# Editing a minibinder against a cytidine deaminase

The target was a cytidine deaminase from Aurantimonas sp. Leaf443, a member of the enzyme family that converts cytidine to uridine. The site combined strand, helix and loops, with hydrophobic side chains flanked by aspartates.

Target sequence: MIDDKDRTHLERCVELASDALASGHEPFGSVLVSKDGDVLFEAFNEVGGGDATRHPEFAIARWAAQTLQPDDRAAATVYTSGEHCPMCSAAHAWAGLGRIVYASSSSQLTQWLAELGVAPSPVRPLPINEVAPGVPVDGPVADLAERVRDLHRRKRA

The starting binder, 66 residues long: DEELIRLGRKFANDPKPKLASLKLALRIYETAVSDYKKGFNPPYSAKAIKEFKKDVKKFKRRVKAQ

Co-folded model of the target and the binder:
């Protein structure tokens, strides 16, 4: 169940995605929030410089694994503008991170990119729970997903 | 280093921190300092560690005050 606090964090993720776009990257943004509501880490996509692995969810997983004790990782929530790809889903699970909340799904993104004429990814767009079945997941949020879609349209305009 | 320094400032400058948030901050920064002292190839500079030590002192005082 997505509440008002969750929505506030998702809105921040959309802002970060817009920041990524403005910086020449793909429009993805994510935040890490503690059990008690503290924003611990924010990241956006940085693939525009040539490193296609610089995903915000991956940066979060690496940061959390280096910085937080296991119980603190398990109690934390990751918010993201777009559902984790398989690389990021695996990293999230290996880090022992908790709940994921996303504004837009990988299924939505796959459809949007096909409509925009973008070549298929070399990676299958598996949902989070196909890669990491034990992770609690919520999403998408329709109006926020539409804002994310607009960012992808702008990237290819 | 920069993200963790910024996070430490955020916790340190919060005028009304929850006790649980201060305890989380302590776990984060005490671990960083301990890993550095043990020589675990930590990603942290000596300058960052000095800041983390200051943060630990402040967080301990604020926890005790509650």
């Amino acid at each position: 169940m997505i509440d008002d606090k969750d929505r506030t964090h998702l809105e921040r993720c959309v802002e970060l995605a817009s920041d990524a776009l403005a910086s020449g990257h793909e429009p993805f943004g994510s935040v890490l929030v503690s059990k008690d509501g503290d924003v611990l880490f924010e990241a956006f996509n940085e693939v525009g410089g040539g490193d296609a692995t610089r995903h915000p969810e991956f940066a979060i997983a690496r940061w959390a694994a280096q910085t937080l004790q296991p119980d603190d990782r398990a109690a934390a929530t990751v918010y993201t503008s777009g559902e984790h790809c398989p690389m990021c889903s695996a990293a999230h699970a290996w880090a022992g991170l908790g709940r994921i909340v996303y504004a837009s799904s990988s299924s939505q993104l796959t459809q949007w990119l096909a409509e925009l004429g973008v070549a298929p990814s070399p990676v299958r767009p598996l949902p989070i729970n196909e890669v990491a079945p034990g992770v609690p997941v919520d999403g998408p949020v329709a109006d926020l997903a539409e804002r994310v879609r607009d960012l992808h349209r702008r990237k290819r305009a | 280093d920069e993200e963790l320094i910024r996070l430490g400032r955020k916790f340190a400058n919060d005028p009304k921190p929850k006790l649980a948030s201060l305890k989380l901050a302590l776990r984060i920064y005490e671990t960083a300092v301990s890993d550095y002292k043990k020589g675990f190839n930590p990603p942290y500079s000596a300058k960052a560690i000095k800041e983390f030590k200051k943060d630990v002192k402040k967080f301990k005082r604020r926890v005790k005050a509650q």

All structures, and every gain or loss in binding, were computed rather than measured.

The binder's first helix lay along the target's Val39, Leu40 and Phe41 and reached its Trp63. The second helix ran from the target's Asp38 to its Leu68 and Asp72. Each mutant was made from, and compared with, the best design so far, called the template.

## Both helices and the target's Leu40

The first mutant changed Leu4 to Lys and Leu7 to Ala, and binding was expected to fall sharply. Both leucines had rested against the target's Trp63, and Leu7 also against its Leu40. The mutant could not be placed reliably, perhaps because a charge and a short methyl group covered this greasy surface poorly.

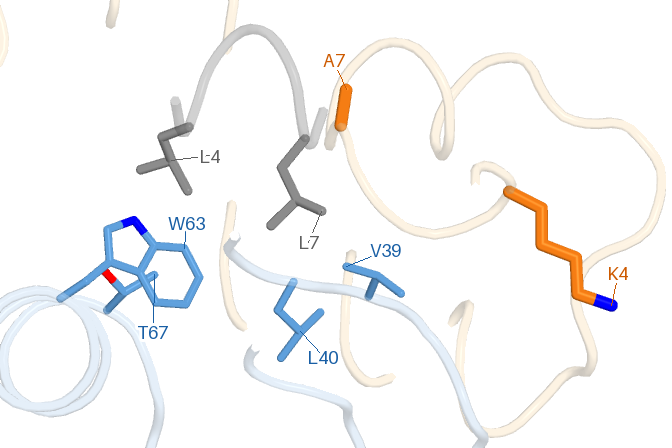
Leu4 to Lys and Leu7 to Ala overlaid on the template's pose near target Leu40 and Trp63, with old side chains gray, new ones orange and target residues blue. These views use one predicted model apiece and draw its polar contacts as dashes; the text follows the consensus of the predictions, so the two can differ.

According to the model, Leu24 to Glu with Ile28 to Leu likely weakened binding greatly. Leu24 had touched the target's Leu40 and Asp72, and Ile28 its Leu68. No dependable pose emerged, though a glutamate between a leucine and another acid looked like a poor match.

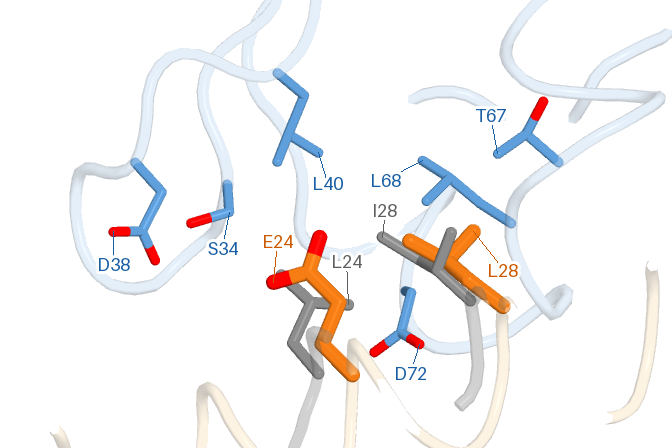
Leu24 to Glu and Ile28 to Leu overlaid on the template's pose near target Leu40, Leu68 and Asp72.

For Lys10 to Ile with Ala20 to Arg, predicted binding was much lower. Lys10 had hydrogen-bonded to the backbone of target Val39, which an isoleucine side chain cannot do. Ala20 had only grazed target Asp36, and arginine may have been too bulky there, but the pose was too uncertain to tell.

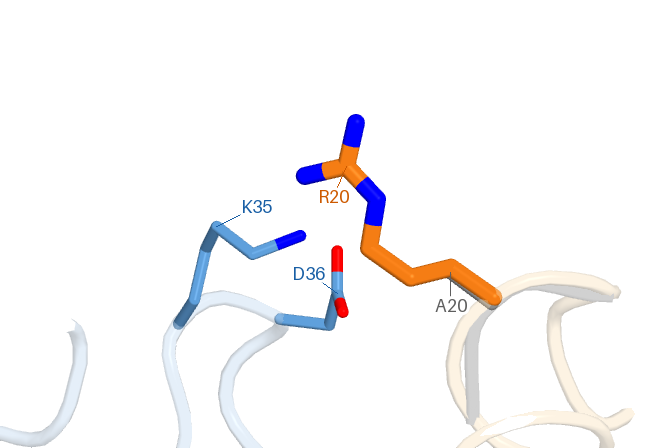
Ala20 to Arg overlaid on the template's pose beside target Lys35 and Asp36.

## Around the target's Asp36 and Asp38

Edited by Ala20 to Gly and Tyr29 to Phe, the binder was predicted to bind more strongly. Position 20 still just brushed target Asp36, and position 29 had no lasting target contact before or after. The binder's Pro42 newly met target Gln66, but the contacts did not reveal which edit helped. Both entered the template.

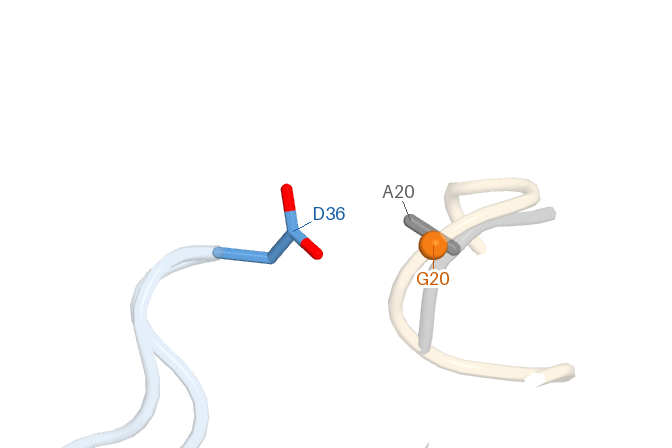
Ala20 to Gly beside target Asp36.

With Leu4 to Gly and Ser21 to Gly, the mutant likely ranked far below the template as a binder. Leu4 had by now settled against target Thr67, while Ser21 hydrogen-bonded to target Asp38. The pose became unreliable, plausibly because glycine offers neither side-chain interaction and tends to loosen helices.

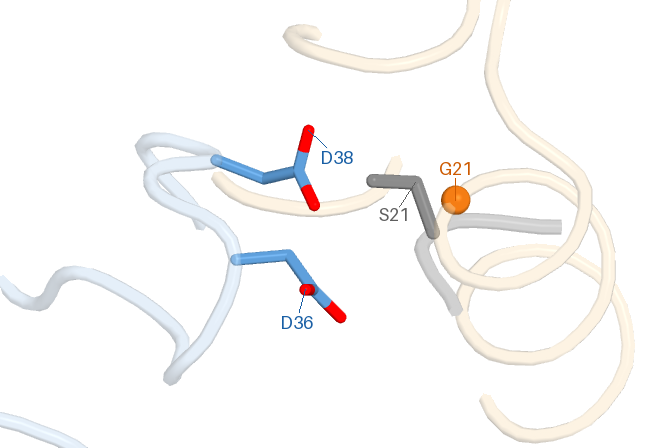
Ser21 to Gly overlaid on the template's pose near target Asp36 and Asp38.

Once Gly20 to His and Leu24 to Gln were made, binding was expected to drop steeply. Histidine added bulk near target Asp36, and glutamine made a contact with target Leu40 polar. With no trustworthy pose, either could have been responsible.

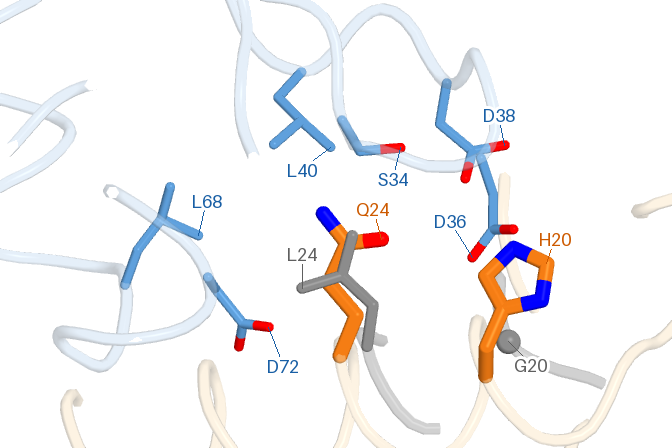
Gly20 to His and Leu24 to Gln overlaid on the template's pose near target Asp36, Leu40 and Asp72.

## The target's strand and helix end

The model suggested that Glu3 to Arg with Thr31 to Lys enhanced binding. Arg3 kept the contact with target Phe41 and added a hydrogen bond to the backbone of target Glu42. Lys31 traded threonine's hydrogen bond with target Gln69 for one to the backbone of target Gln66, and lay against the target's Thr67 and Leu68. Long, basic side chains seemed well suited here, offering a carbon stem for packing and a tip for backbone oxygens. Both edits were carried forward.

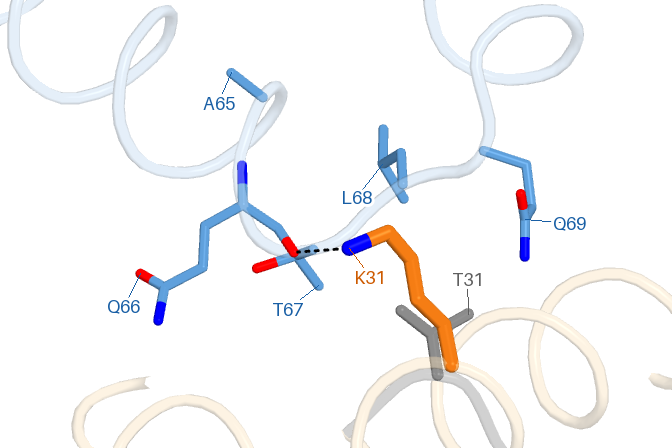
Thr31 to Lys among target Gln66, Thr67, Leu68 and Gln69.

For Arg3 to Gln with Leu7 to Glu, computed binding was far weaker. Gln3 still touched target Phe41 but lost the bond to target Glu42. Glu7 left the target's Trp63 and scarcely reached its Leu40, as might be expected of a charge on a hydrophobic patch. The binder's Lys10 also lost its backbone bond.

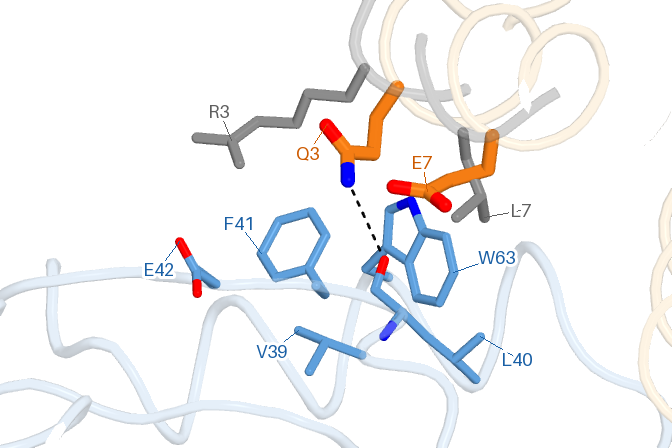
Arg3 to Gln and Leu7 to Glu near target Leu40, Phe41, Glu42 and Trp63.

Given Arg27 to Lys and Ile28 to Leu, the binder was predicted to bind much less strongly. Arg27 had leaned on target Gln69 and formed a salt bridge with target Asp72. Lys27 gave up the former but paired with the target's Asp71 and Asp72, while Leu28 touched its Thr67 as well as Leu68. These reasonable-looking contacts did not explain the loss.

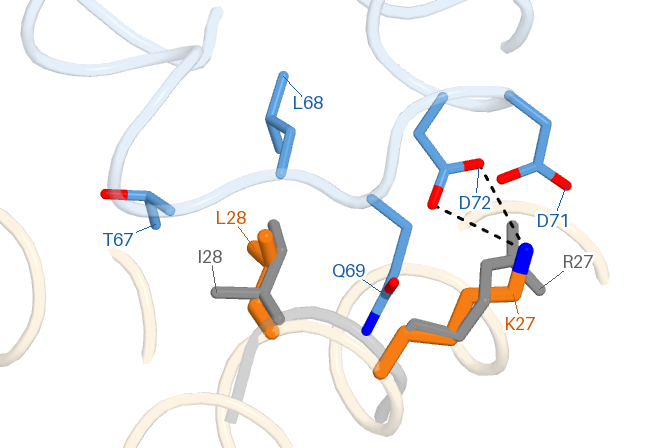
Arg27 to Lys and Ile28 to Leu near target Thr67, Leu68, Asp71 and Asp72.

## The first helix against Leu40 and Trp63

Leu7 to Lys with Phe11 to His likely put the binder far below the template. Leu7 had spanned the target's Leu40 and Trp63, and Phe11 its Asp38 and Leu40. No convincing pose was found, possibly because both replacements brought polar groups to the hydrophobic center.

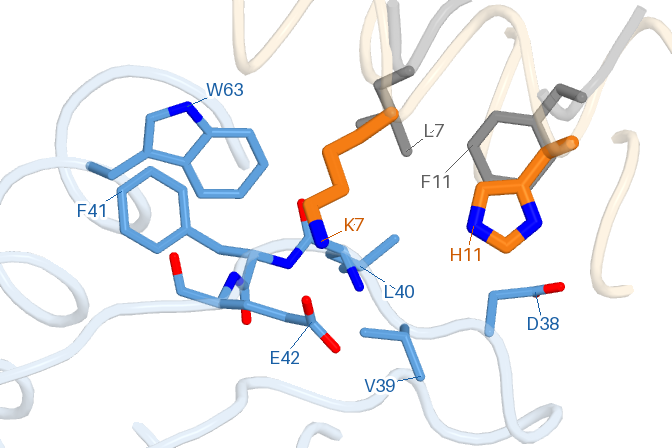
Leu7 to Lys and Phe11 to His overlaid on the template's pose near target Asp38, Leu40 and Trp63.

After Leu7 to Tyr and Lys18 to Arg, binding was expected to decrease. Arg18 preserved lysine's hydrogen bond to the backbone of target Asp36. Tyr7 held on to target Leu40 but not Trp63, and the binder's Lys10 and Phe11 lost their contacts, suggesting that the larger ring displaced its neighbors.

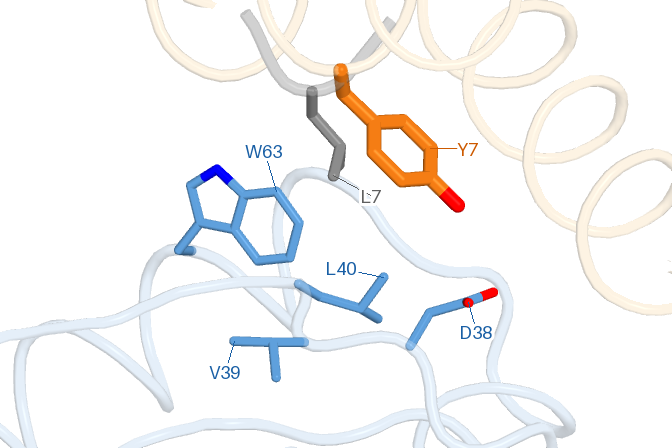
Leu7 to Tyr near target Val39, Leu40 and Trp63.

## The second helix and the following loop

By the model's account, Gly20 to Lys with Ile28 to His greatly diminished binding. Gly20 had sat at the edge of target Asp36, and Ile28 against target Leu68. The pose was uncertain, so crowding at position 20 and lost hydrophobic packing at 28 remained guesses.

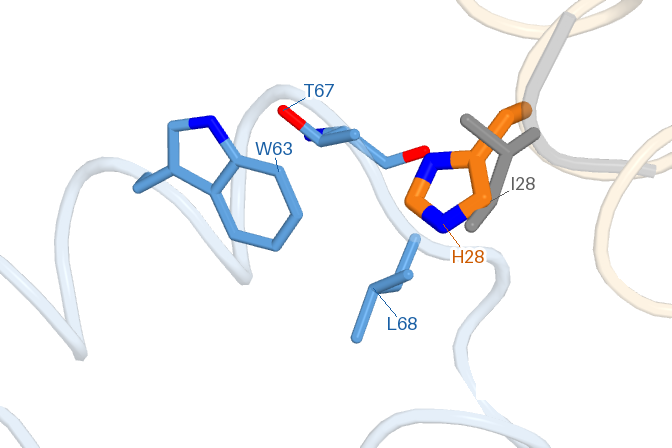
Ile28 to His overlaid on the template's pose near target Trp63, Thr67 and Leu68.

For Asp35 to Arg with Tyr44 to Phe, predicted binding was lower. Position 35 only skimmed target Gln66 either way, and Phe44 lost tyrosine's faint contact with the target's Gln66 and Thr67. The binder's Lys31 swapped its packing against target Leu68 for a backbone bond and came close to target Arg73, where like charges may have repelled.

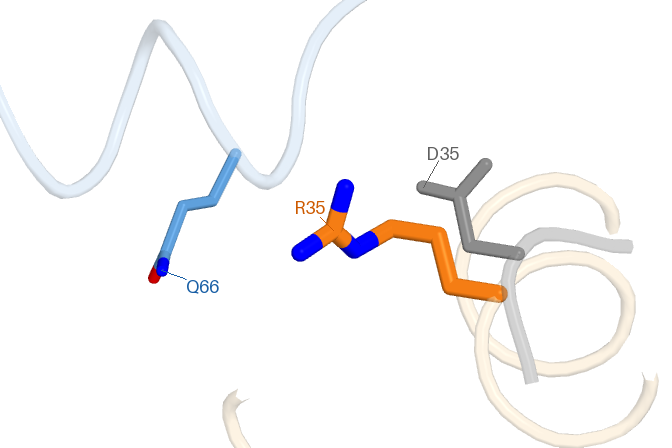
Asp35 to Arg beside target Gln66.

## Positions 11, 27 and 31 and their surroundings

With Phe11 to Gln and Arg27 to Asn, the binder was expected to hold the target far less tightly. Gln11 lost target Leu40, and neutral Asn27 reduced the salt bridge with target Asp72 to a hydrogen bond. The binder's Arg3 and Lys10 lost their backbone bonds and its Leu7 left target Trp63, suggesting that the first helix had shifted.

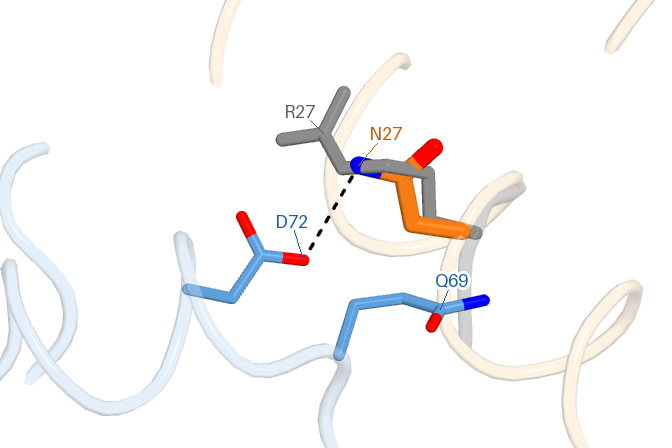
Arg27 to Asn near target Gln69 and Asp72.

The mutant carrying Gly20 to Ser and Lys31 to Asn likely ranked far beneath the template. Ser20 gained a hydrogen bond to target Asp36. Asn31, presumably too short, lost lysine's bond to the backbone of target Gln66 and its snug fit against the target's Thr67 and Leu68.

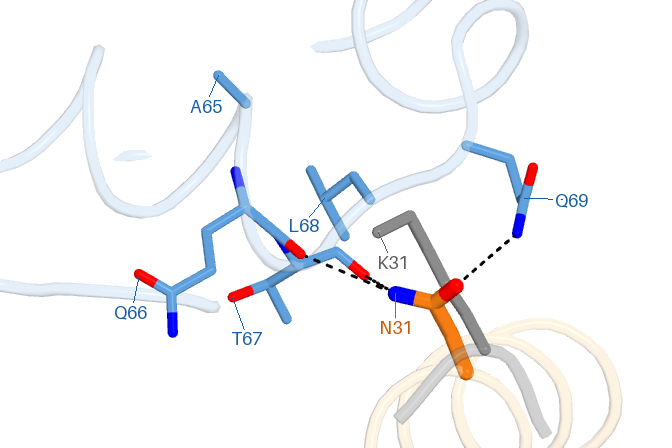
Lys31 to Asn near target Gln66, Thr67, Leu68 and Gln69.

Once Phe11 to Leu and Tyr44 to Lys were introduced, binding was expected to decline sharply. Neither new residue kept a stable target contact, and the binder's Arg3 and Lys10 lost their backbone bonds. Leucine, though hydrophobic, apparently could not replace the ring's reach to the target's Asp38 and Leu40.

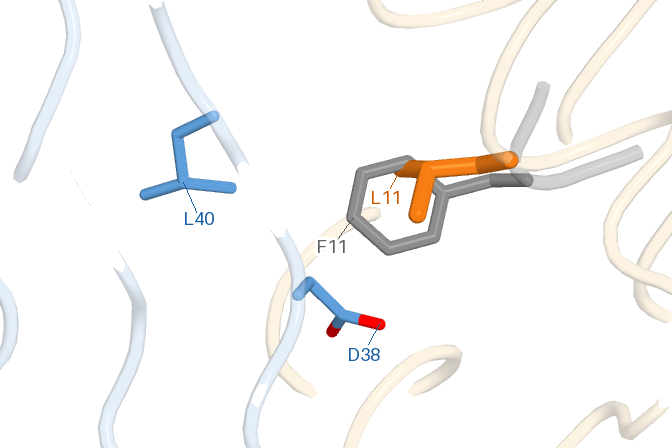
Phe11 to Leu near target Asp38 and Leu40.

The model indicated that Phe11 to Tyr with Arg27 to Ala cut binding heavily. Tyr11 hydrogen-bonded to target Asp38 but left target Leu40, perhaps drawn away by its hydroxyl. Ala27 could not form the salt bridge with target Asp72, and the binder's Arg3 lost its backbone bond.

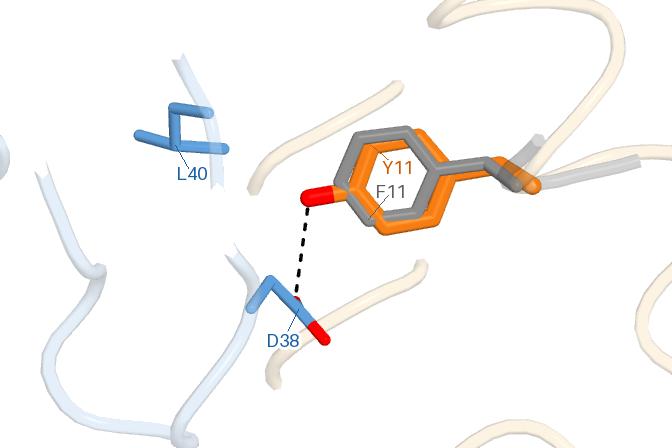
Phe11 to Tyr near target Asp38 and Leu40.

## The loop near the target's Gln66

For Phe40 to Val with Pro43 to Asn, predicted binding was higher, and both edits were kept. The binder's position 40 had no persistent target contact in either form, and Asn43 gave up proline's contact with target Gln66. The contacts did not account for the gain, which might have come from the loop's own shape.

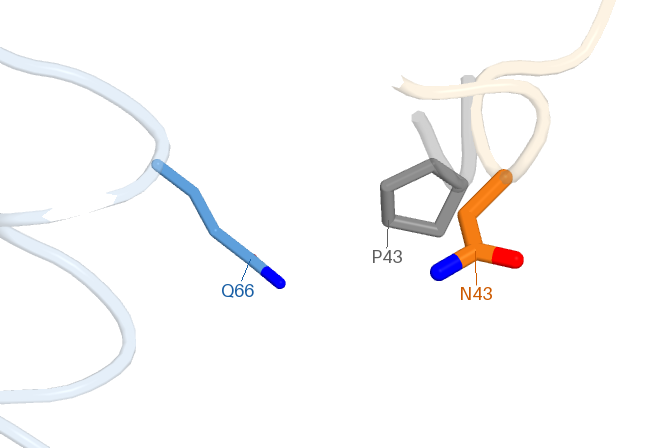
Pro43 to Asn near target Gln66.

## What this target wants

That last mutant was the best overall, predicted to bind far better than the start and with a confidently modelled interface. It carried Glu3 to Arg, Ala20 to Gly, Tyr29 to Phe, Thr31 to Lys, Phe40 to Val and Pro43 to Asn.

Final sequence: DERLIRLGRKFANDPKPKLGSLKLALRIFEKAVSDYKKGVNPNYSAKAIKEFKKDVKKFKRRVKAQ

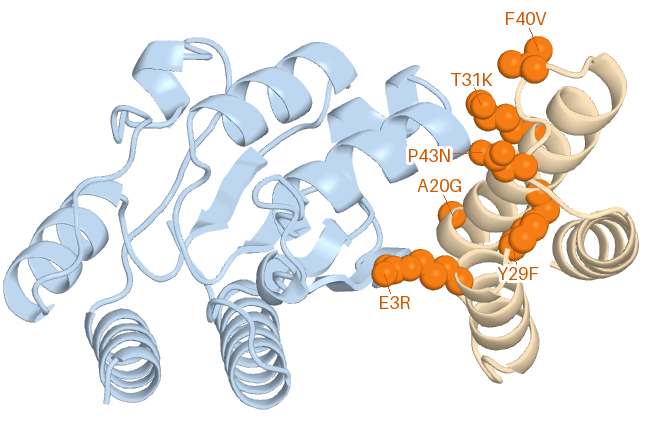
The final complex, with the target pale blue, the binder pale orange and side chains that differ from the start as orange spheres.

Because edits came in pairs, the lessons for single positions were inferences. The predictions favored a closely fitted hydrophobic center, with the binder's Leu7, Phe11 and Leu24 around target Leu40, Leu7 also reaching target Trp63, and Ile28 against target Leu68.

Around that center, they favored long, basic side chains bonding to the target's backbone: Arg3 to Glu42, Lys10 to Val39, Lys18 to Asp36 and Lys31 to Gln66. The binder's Ser21 supplied a hydrogen bond to target Asp38, and its Arg27 a salt bridge to target Asp72.

The predictions argued against polar or charged residues in the center, anything larger than glycine at binder position 20, and shorter side chains at 3, 27 and 31. Even Phe11 to Tyr and Ile28 to Leu appeared only in mutants predicted to bind much worse, so shape seemed to matter as much as chemical class.